# Stepwise substitution of a nanobody against a Campylobacter thioesterase

The target was a YbgC/YbaW family acyl-CoA thioester hydrolase from Campylobacter.

Target sequence: MRDFIYRVIIPPQAIDMHGHMNNVYYFTLMQEAAFAHSAAVGDTVEAQYKRGEIWLIRKNEAKYIKSAKLMDEIEIHTYTQTEGKATSCRYFEFKKDGELIATGKTEFVYIDLKTNRPKAIPAEIIALYS

Starting nanobody, numbered sequentially along the chain: QVKLEESGGGLVQAGGSLRLSCAASERTFSRSPMAWFRQAPGAEREFVAVIFGFEDFAYYADSVKGRFTISRDNAKVTVYLQMNNLKREDTAVYFCAVNGFNSGGLGPNEFDYWGQGTQVTVSS

The two are predicted to dock like this:
């Protein structure tokens, strides 16, 4: 399952003193969407640990286009793309009523838990997100 | 600035129990992975346990499996470590840590925020 949509209603804890969603909260939502996609395809943190492997975040980026407010219904459209043998990028589009309000990108490295070093992403793991 | 405040350390006899607590000052970490590390005098800081917020999953170092239990209260942004059947080897300063990026890594470099530590001393 390559494409995933995570739906969320913006909660009070996400709102700053000016009534807009805090820019930092976008990173929280990106992580929620990523975990939800991983769970949907069976690549949970528990499953990764059982394999002796883990996805590590190397970099998070966000671009803000329009603000979001309390109780806004947001769709987060996300997918991953293998970049190298051990690296993958996840892309995010935040949409309110079909309108793009922000984008995000997370760079991941696939790690062997025993060595704590990068390892090749197994073909069966890549296939989960295809 | 994020503050992590550990409590519950102290002196205990071998075979005894202690419960550590750590509260984070920022509610934005209510779902972040929270962990305990420890450091004995002259040693490297070592992983003890981690609990995830987006998935009901906890993971333990082999040296503490079956004796320690990590738990969390997401509403209070607080992590707990129940330490049972304590041994002299458990003597260390225990540090609470939060992974602000919500990655699954276990290395100290994967954790962005740290408490000042609480001393646990296990006597014979």

Every structure and every outcome below was computed from a modelled interface; none was measured.

1. The first step carried the substitution Glu55Gln, in the second binding loop (CDR2). It came out behind the starting design in the prediction, so the start remained the running best. Glu55 had packed against the target's Thr44 and Val45, and its side chain had hydrogen-bonded to the backbone of Val45 and Glu46, despite lying near the like charge of Glu46. Gln55 bonded to the backbone of Phe35 instead and packed there. Removing the charge repulsion evidently did not compensate, perhaps because the bonds at Val45 and Glu46 were lost.

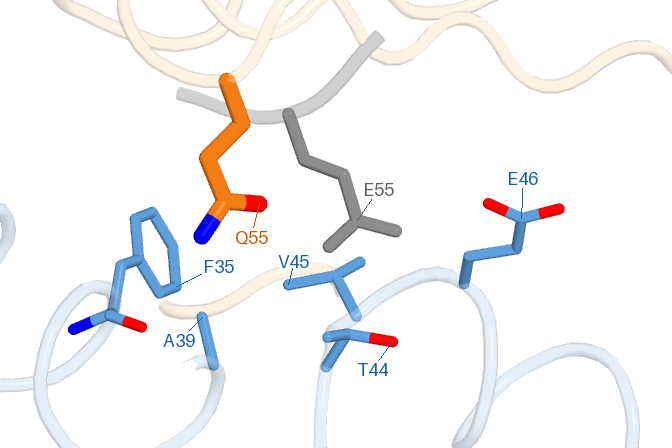
Close-up of Glu55Gln, with the old side chain in gray, the new one in orange and the target's Phe35, Ala39, Thr44, Val45 and Glu46 in blue. Each close-up shows one of several predicted models, with close polar atoms joined by dashes; some don't hold up in repeat predictions, and the text doesn't count them.

2. The next substitution was Glu55Lys, at the same position. It came out far behind in the prediction, and the running best did not change. The starting glutamate held the backbone of the target's Val45 and Glu46; for the lysine, the model gave no placement reliable enough to read contacts from. A positive charge might have been expected to suit nearby Glu46, so charge attraction alone is a poor guide at this position.

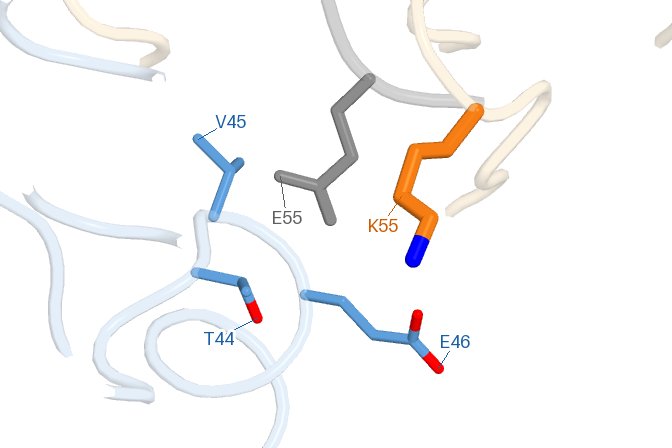
Close-up of Glu55Lys beside the target's Thr44, Val45 and Glu46.

3. This step combined Phe57Ile/Phe101Met/Gly104Glu, one substitution in CDR2 and two in the third loop (CDR3). The combination fell far behind in the prediction and was not carried forward. Before it, Phe57 had packed on the target's Val45, Glu46 and Tyr49, while the backbones of Phe101 and Gly104 had hydrogen-bonded to Gln31 and Tyr49. None of the three new residues was placed dependably. Loss of the aromatic ring at 57 may have contributed, but the step cannot separate the three changes.

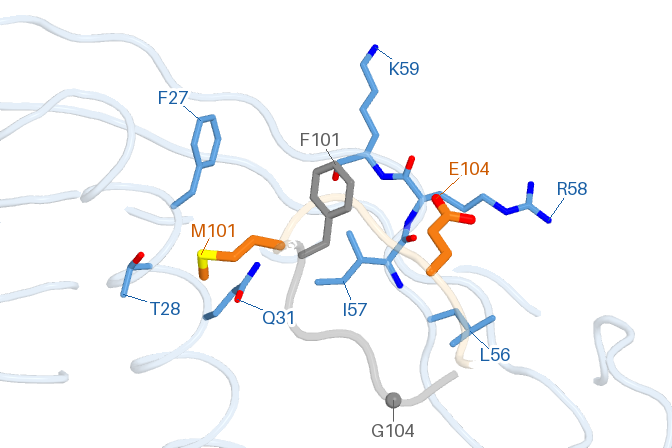
Close-up of Gly104Glu and Phe101Met, with the variant laid onto the earlier design's pose, near the target's Phe27, Thr28, Gln31, Leu56, Ile57, Arg58 and Lys59.

4. Three CDR3 neighbors changed together in Asn102Thr/Ser103Pro/Gly105Phe. The variant came out behind, leaving the start as the running best. Asn102 had bonded to the target's Gln31 through both backbone and side chain, and had packed on Gln31 and Phe35. Thr102 packed on Ile57 instead, Pro103 on Phe35 and Ile57, and Phe105 on Ile54. Phe101 also gained contact with Val24. The new contacts were largely nonpolar, and the lost bonds to Gln31 are one possible reason for the deficit, though no single change can be blamed.

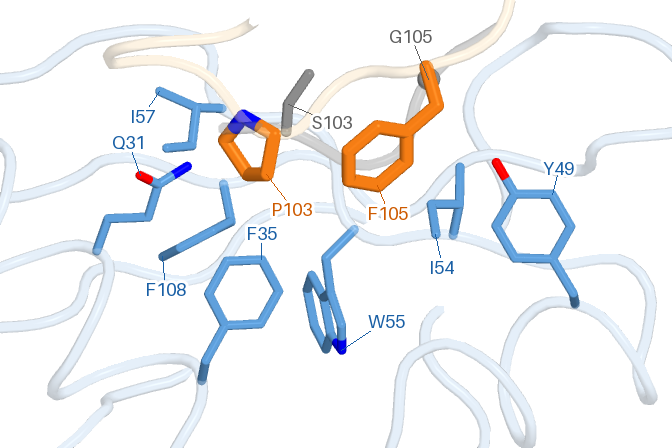
Close-up of Gly105Phe and Ser103Pro near the target's Gln31, Phe35, Tyr49, Ile54, Trp55, Ile57 and Phe108.

5. Asn102Leu was then modelled alone. It drew level with the running best in the prediction, which was no reason to replace it. The asparagine's bonds and packing at the target's Gln31 and Phe35 disappeared, and Leu102 made no lasting contact of its own. The contacts do not explain why so visible a loss cost so little; at the least, this position seemed tolerant of a nonpolar side chain.

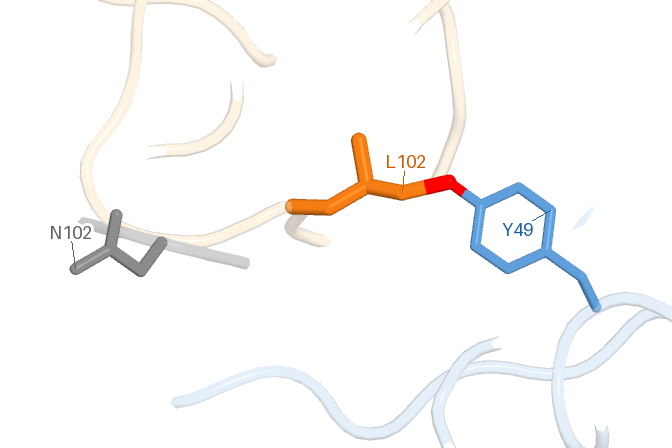
Close-up of Asn102Leu, with the old binder laid onto the new pose, near the target's Tyr49.

6. The following step joined Asp56Asn in CDR2 to Phe101Leu/Gly107Asp in CDR3. Together they came out ahead in the prediction, and the triple variant became the running best. Residue 56 made no steady contact before or after. Leu101 gave up the backbone bond to the target's Gln31 but packed on Ile57, and Asp107 hydrogen-bonded to Asn116 and packed on it, where glycine had made no steady contact. Ser103 also gained a bond to the backbone of Ile57. The polar pairing of Asp107 with Asn116 is a plausible source of the gain, but the credit cannot be divided.

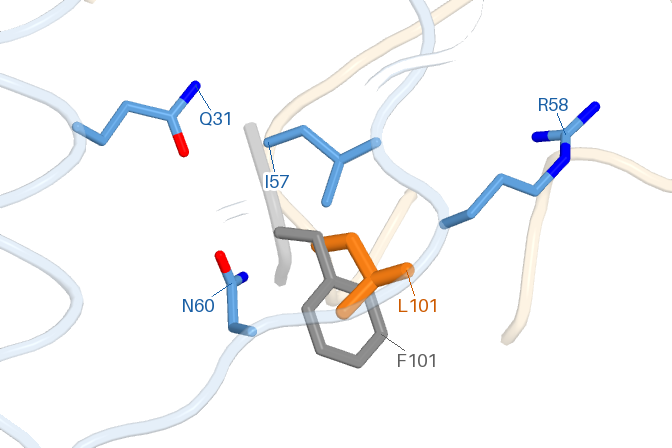
Close-up of Phe101Leu near the target's Gln31, Ile57, Arg58 and Asn60.

7. On this new background came Glu55Asn. It finished behind, and the running best was kept. Glu55 again packed on the target's Thr44 and Val45 and bonded to the backbone of Val45 and Glu46. Asn55 kept no steady contact, and the backbone bond from Gly104 to Tyr49 also vanished. Asparagine is shorter than glutamate as well as uncharged, so insufficient reach may be the reason.

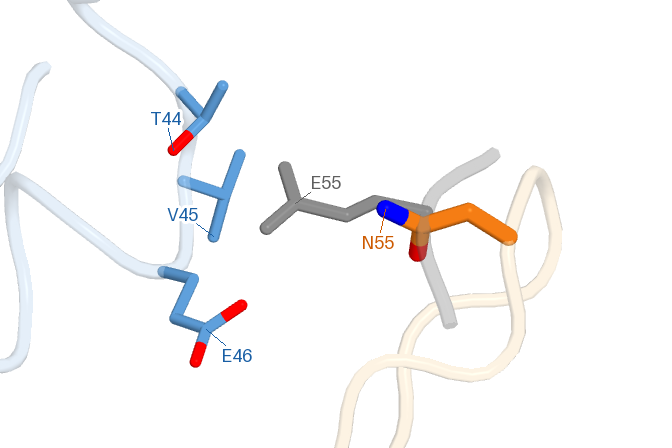
Close-up of Glu55Asn beside the target's Thr44, Val45 and Glu46.

8. Phe54Lys replaced an aromatic CDR2 side chain with a charged one. The result was far behind in the prediction, and the substitution was dropped. Phe54 had packed on the target's helical residues Gln31, Glu32 and Phe35; Lys54 retained only Phe35. Neighboring Glu55 also lost its packing on Thr44 and its bond to the backbone of Glu46. Lysine lacks the aromatic surface of phenylalanine, which probably mattered more here than any attraction to Glu32.

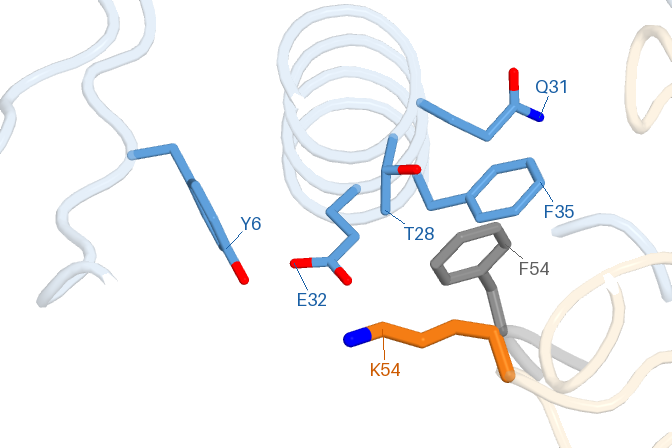
Close-up of Phe54Lys near the target's Tyr6, Thr28, Gln31, Glu32 and Phe35.

9. Ser32Tyr fell in the first binding loop (CDR1). It came out ahead in the prediction and was carried forward as the running best. Ser32 had made no steady contact, whereas Tyr32 packed on the target's Thr28 and hydrogen-bonded to it. Elsewhere, Val50 gained packing on Tyr49, and the backbone bond to Tyr49 passed from Gly104 to Gly105. Phe54 lost its contact with Gln31, and Asn102 lost its side-chain bond there. The likely benefit was a larger side chain, both aromatic and polar, that could engage Thr28.

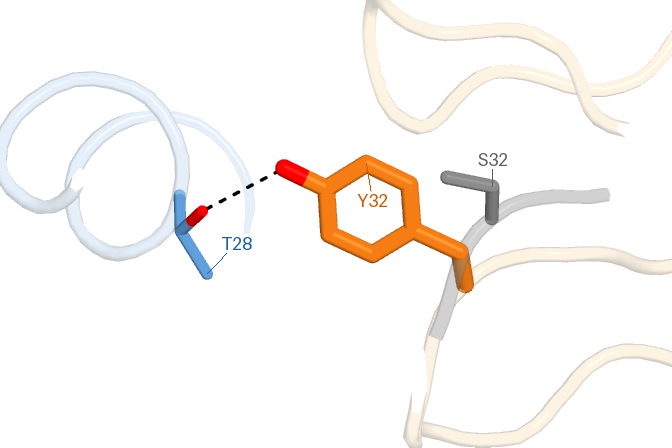
Close-up of Ser32Tyr beside the target's Thr28.

10. Three CDR3 positions changed in Asn99Asp/Gly100Leu/Gly104Leu. The variant came out far behind, and the running best stood. Residues 99 and 100 made no steady contact before or after. Gly104 had only grazed the target's Tyr49, Ile54 and Leu56; Leu104 packed on Phe35 and Val45, with a backbone bond to Tyr49. New hydrogen bonds also formed from Arg31 to Tyr25 and from Leu101 and Asn102 to Gln31, while Val50 lost Tyr49 and Phe57 lost Val45. This balance of contacts does not account for so large a fall.

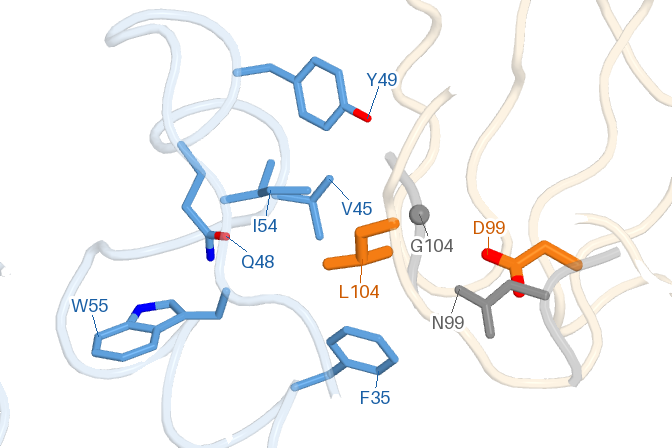
Close-up of Gly104Leu and Asn99Asp near the target's Phe35, Val45, Gln48, Tyr49, Ile54 and Trp55.

11. Gly104Phe isolated position 104. It too came out far behind in the prediction, and the running best was unchanged. The new ring packed on the target's Phe35, Val45, Gln48 and Ile54, and residue 104 regained a backbone bond to Tyr49. Against that, Val50 lost its packing on Tyr49, Leu101 lost Ile57, and Gly105 lost its own bond to Tyr49. A plausible reading is that the bulky ring made its contacts by displacing neighbors that the glycine had accommodated.

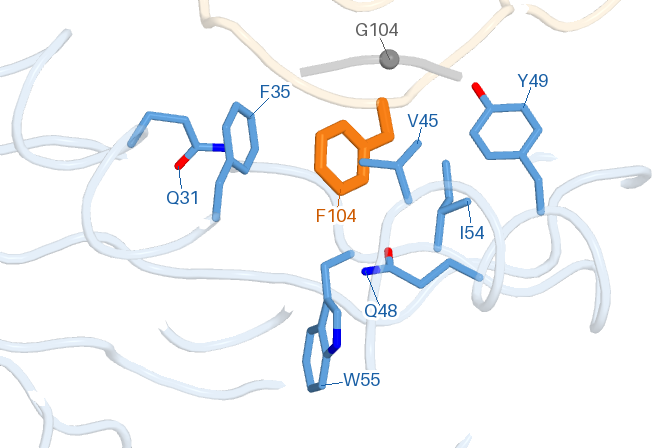
Close-up of Gly104Phe near the target's Gln31, Phe35, Val45, Gln48, Tyr49, Ile54 and Trp55.

12. Tyr32Trp/Leu101Phe/Gly105Phe spanned CDR1 and CDR3. The combination came out far behind and was not adopted. Trp32 preserved the hydrogen bond and packing at the target's Thr28, and Phe101 still packed on Ile57. Phe105 packed on Ile54 and Leu56, but the backbone bond from Gly105 to Tyr49 was gone. So were Val50's contact with Tyr49, Asp107's with Asn116 and Glu110's salt bridge with Arg58. The added bulk may have disturbed these, though which substitution was responsible is unresolved.

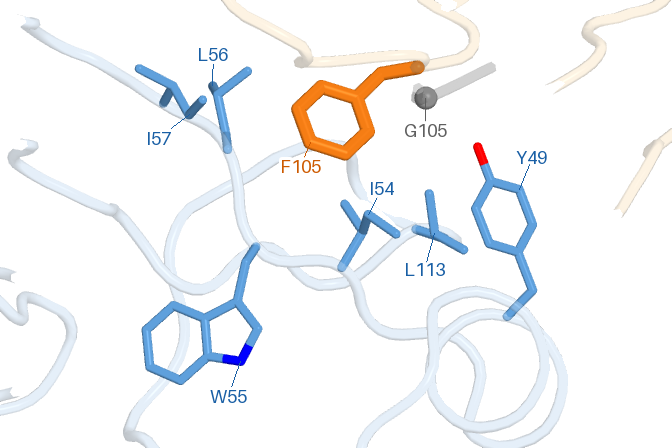
Close-up of Gly105Phe near the target's Tyr49, Ile54, Trp55, Leu56, Ile57 and Leu113.

13. In CDR3, Leu106Glu put a negative charge in place of a nonpolar side chain. It came out far behind in the prediction, so the running best was retained. Leu106 had packed on the target's Leu113, a loop residue; the glutamate had no trustworthy modelled position. A charged group is a poor match for leucine, which is the simplest explanation.

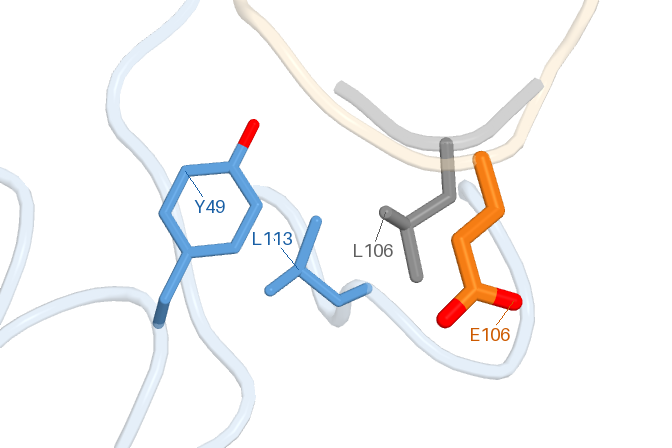
Close-up of Leu106Glu, with the variant laid onto the earlier design's pose, near the target's Tyr49 and Leu113.

14. Phe54Gly removed the side chain at position 54 altogether. The variant dropped far behind, and the phenylalanine stayed. In the running best, Phe54 packed on the target's Tyr6, Glu32, Phe35 and Ala36; Gly54 touched nothing steadily. Glu55 lost its bond to the backbone of Glu46, and Glu110 its bond to Asn116. The missing nonpolar surface is the probable main cost.

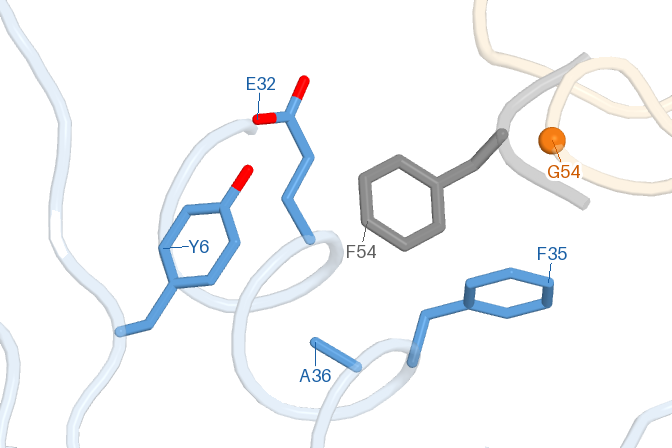
Close-up of Phe54Gly near the target's Tyr6, Glu32, Phe35 and Ala36.

15. Leu106Arg returned to position 106 with a positive charge. It came out far behind as well, and the running best held. Arg106 packed on the target's Tyr49 and Leu113 and bonded to the backbone of Leu113, more contact than leucine had made. Yet Val50 lost Tyr49, and Glu110 lost both its salt bridge with Arg58 and its bond to Asn116. Placing a charge against nonpolar Leu113 may have outweighed the added contacts.

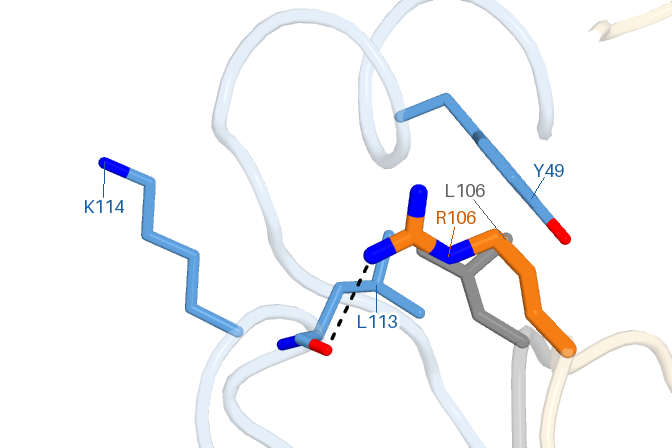
Close-up of Leu106Arg near the target's Tyr49, Leu113 and Lys114.

16. Arg31Tyr was a CDR1 substitution. It came out behind, leaving the running best as it was. Arg31 had formed a salt bridge with the target's Glu32, and Tyr31 made no steady contact. Tyrosine carries no positive charge with which to replace that pairing, a likely reason for the loss.

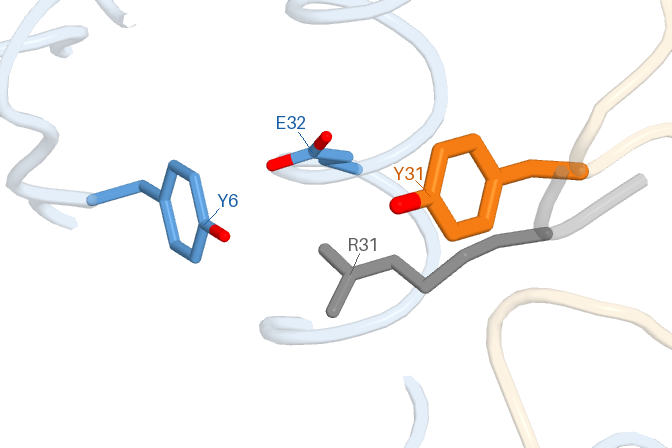
Close-up of Arg31Tyr near the target's Tyr6 and Glu32.

17. Phe54Trp/Phe57Leu/Asn102Tyr altered two CDR2 positions and one in CDR3. The triple variant came out far behind in the prediction and was set aside. The running best had Phe54 on the target's Tyr6, Glu32, Phe35 and Ala36, Phe57 on Val45, Glu46 and Tyr49, and Asn102 packed on Gln31 with a backbone bond to it. No replacement was positioned with confidence, so the cause cannot be assigned.

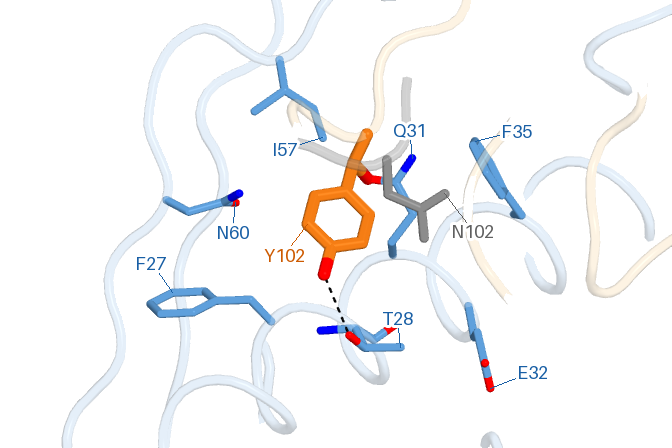
Close-up of Asn102Tyr near the target's Phe27, Thr28, Gln31, Glu32, Phe35, Ile57 and Asn60.

The overall best was therefore the design from step 9, carrying Ser32Tyr/Asp56Asn/Phe101Leu/Gly107Asp. It came out far ahead of the starting nanobody in the prediction.

Final nanobody: QVKLEESGGGLVQAGGSLRLSCAASERTFSRYPMAWFRQAPGAEREFVAVIFGFENFAYYADSVKGRFTISRDNAKVTVYLQMNNLKREDTAVYFCAVNGLNSGGLDPNEFDYWGQGTQVTVSS

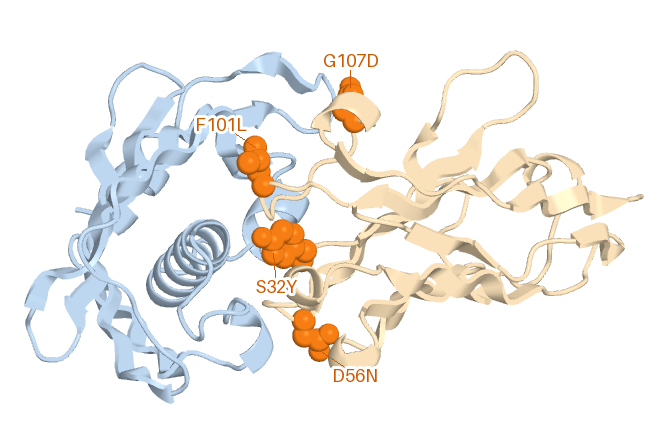
The whole final complex, with the target in pale blue, the binder in pale orange and the side chains that differ from the start as orange spheres.

The predictions favor a binder that covers the target's helical surface with aromatic side chains and places polar groups precisely around it. Position 54 needs phenylalanine's nonpolar surface against Tyr6, Glu32, Phe35 and Ala36: lysine and glycine each fell far behind. Phe57 appears to serve Val45, Glu46 and Tyr49 similarly, although its replacements were modelled only in combinations. Position 55 favors glutamate for its bonds to the backbone of Val45 and Glu46; glutamine, asparagine and lysine all did worse. In CDR1, Arg31 suits Glu32, and Tyr32 suits Thr28. In CDR3, Leu106 should stay nonpolar, since either charge was costly. Gly104 should stay small: phenylalanine alone was heavily penalized, even with more contacts. Bulk at 105 is doubtful, having appeared only in losing combinations. Position 102 tolerated leucine, so its bonds to Gln31 look less decisive than they appear. Leu101 and Asp107 are worth keeping, with the caution that their benefit was never separated from that of Asn56.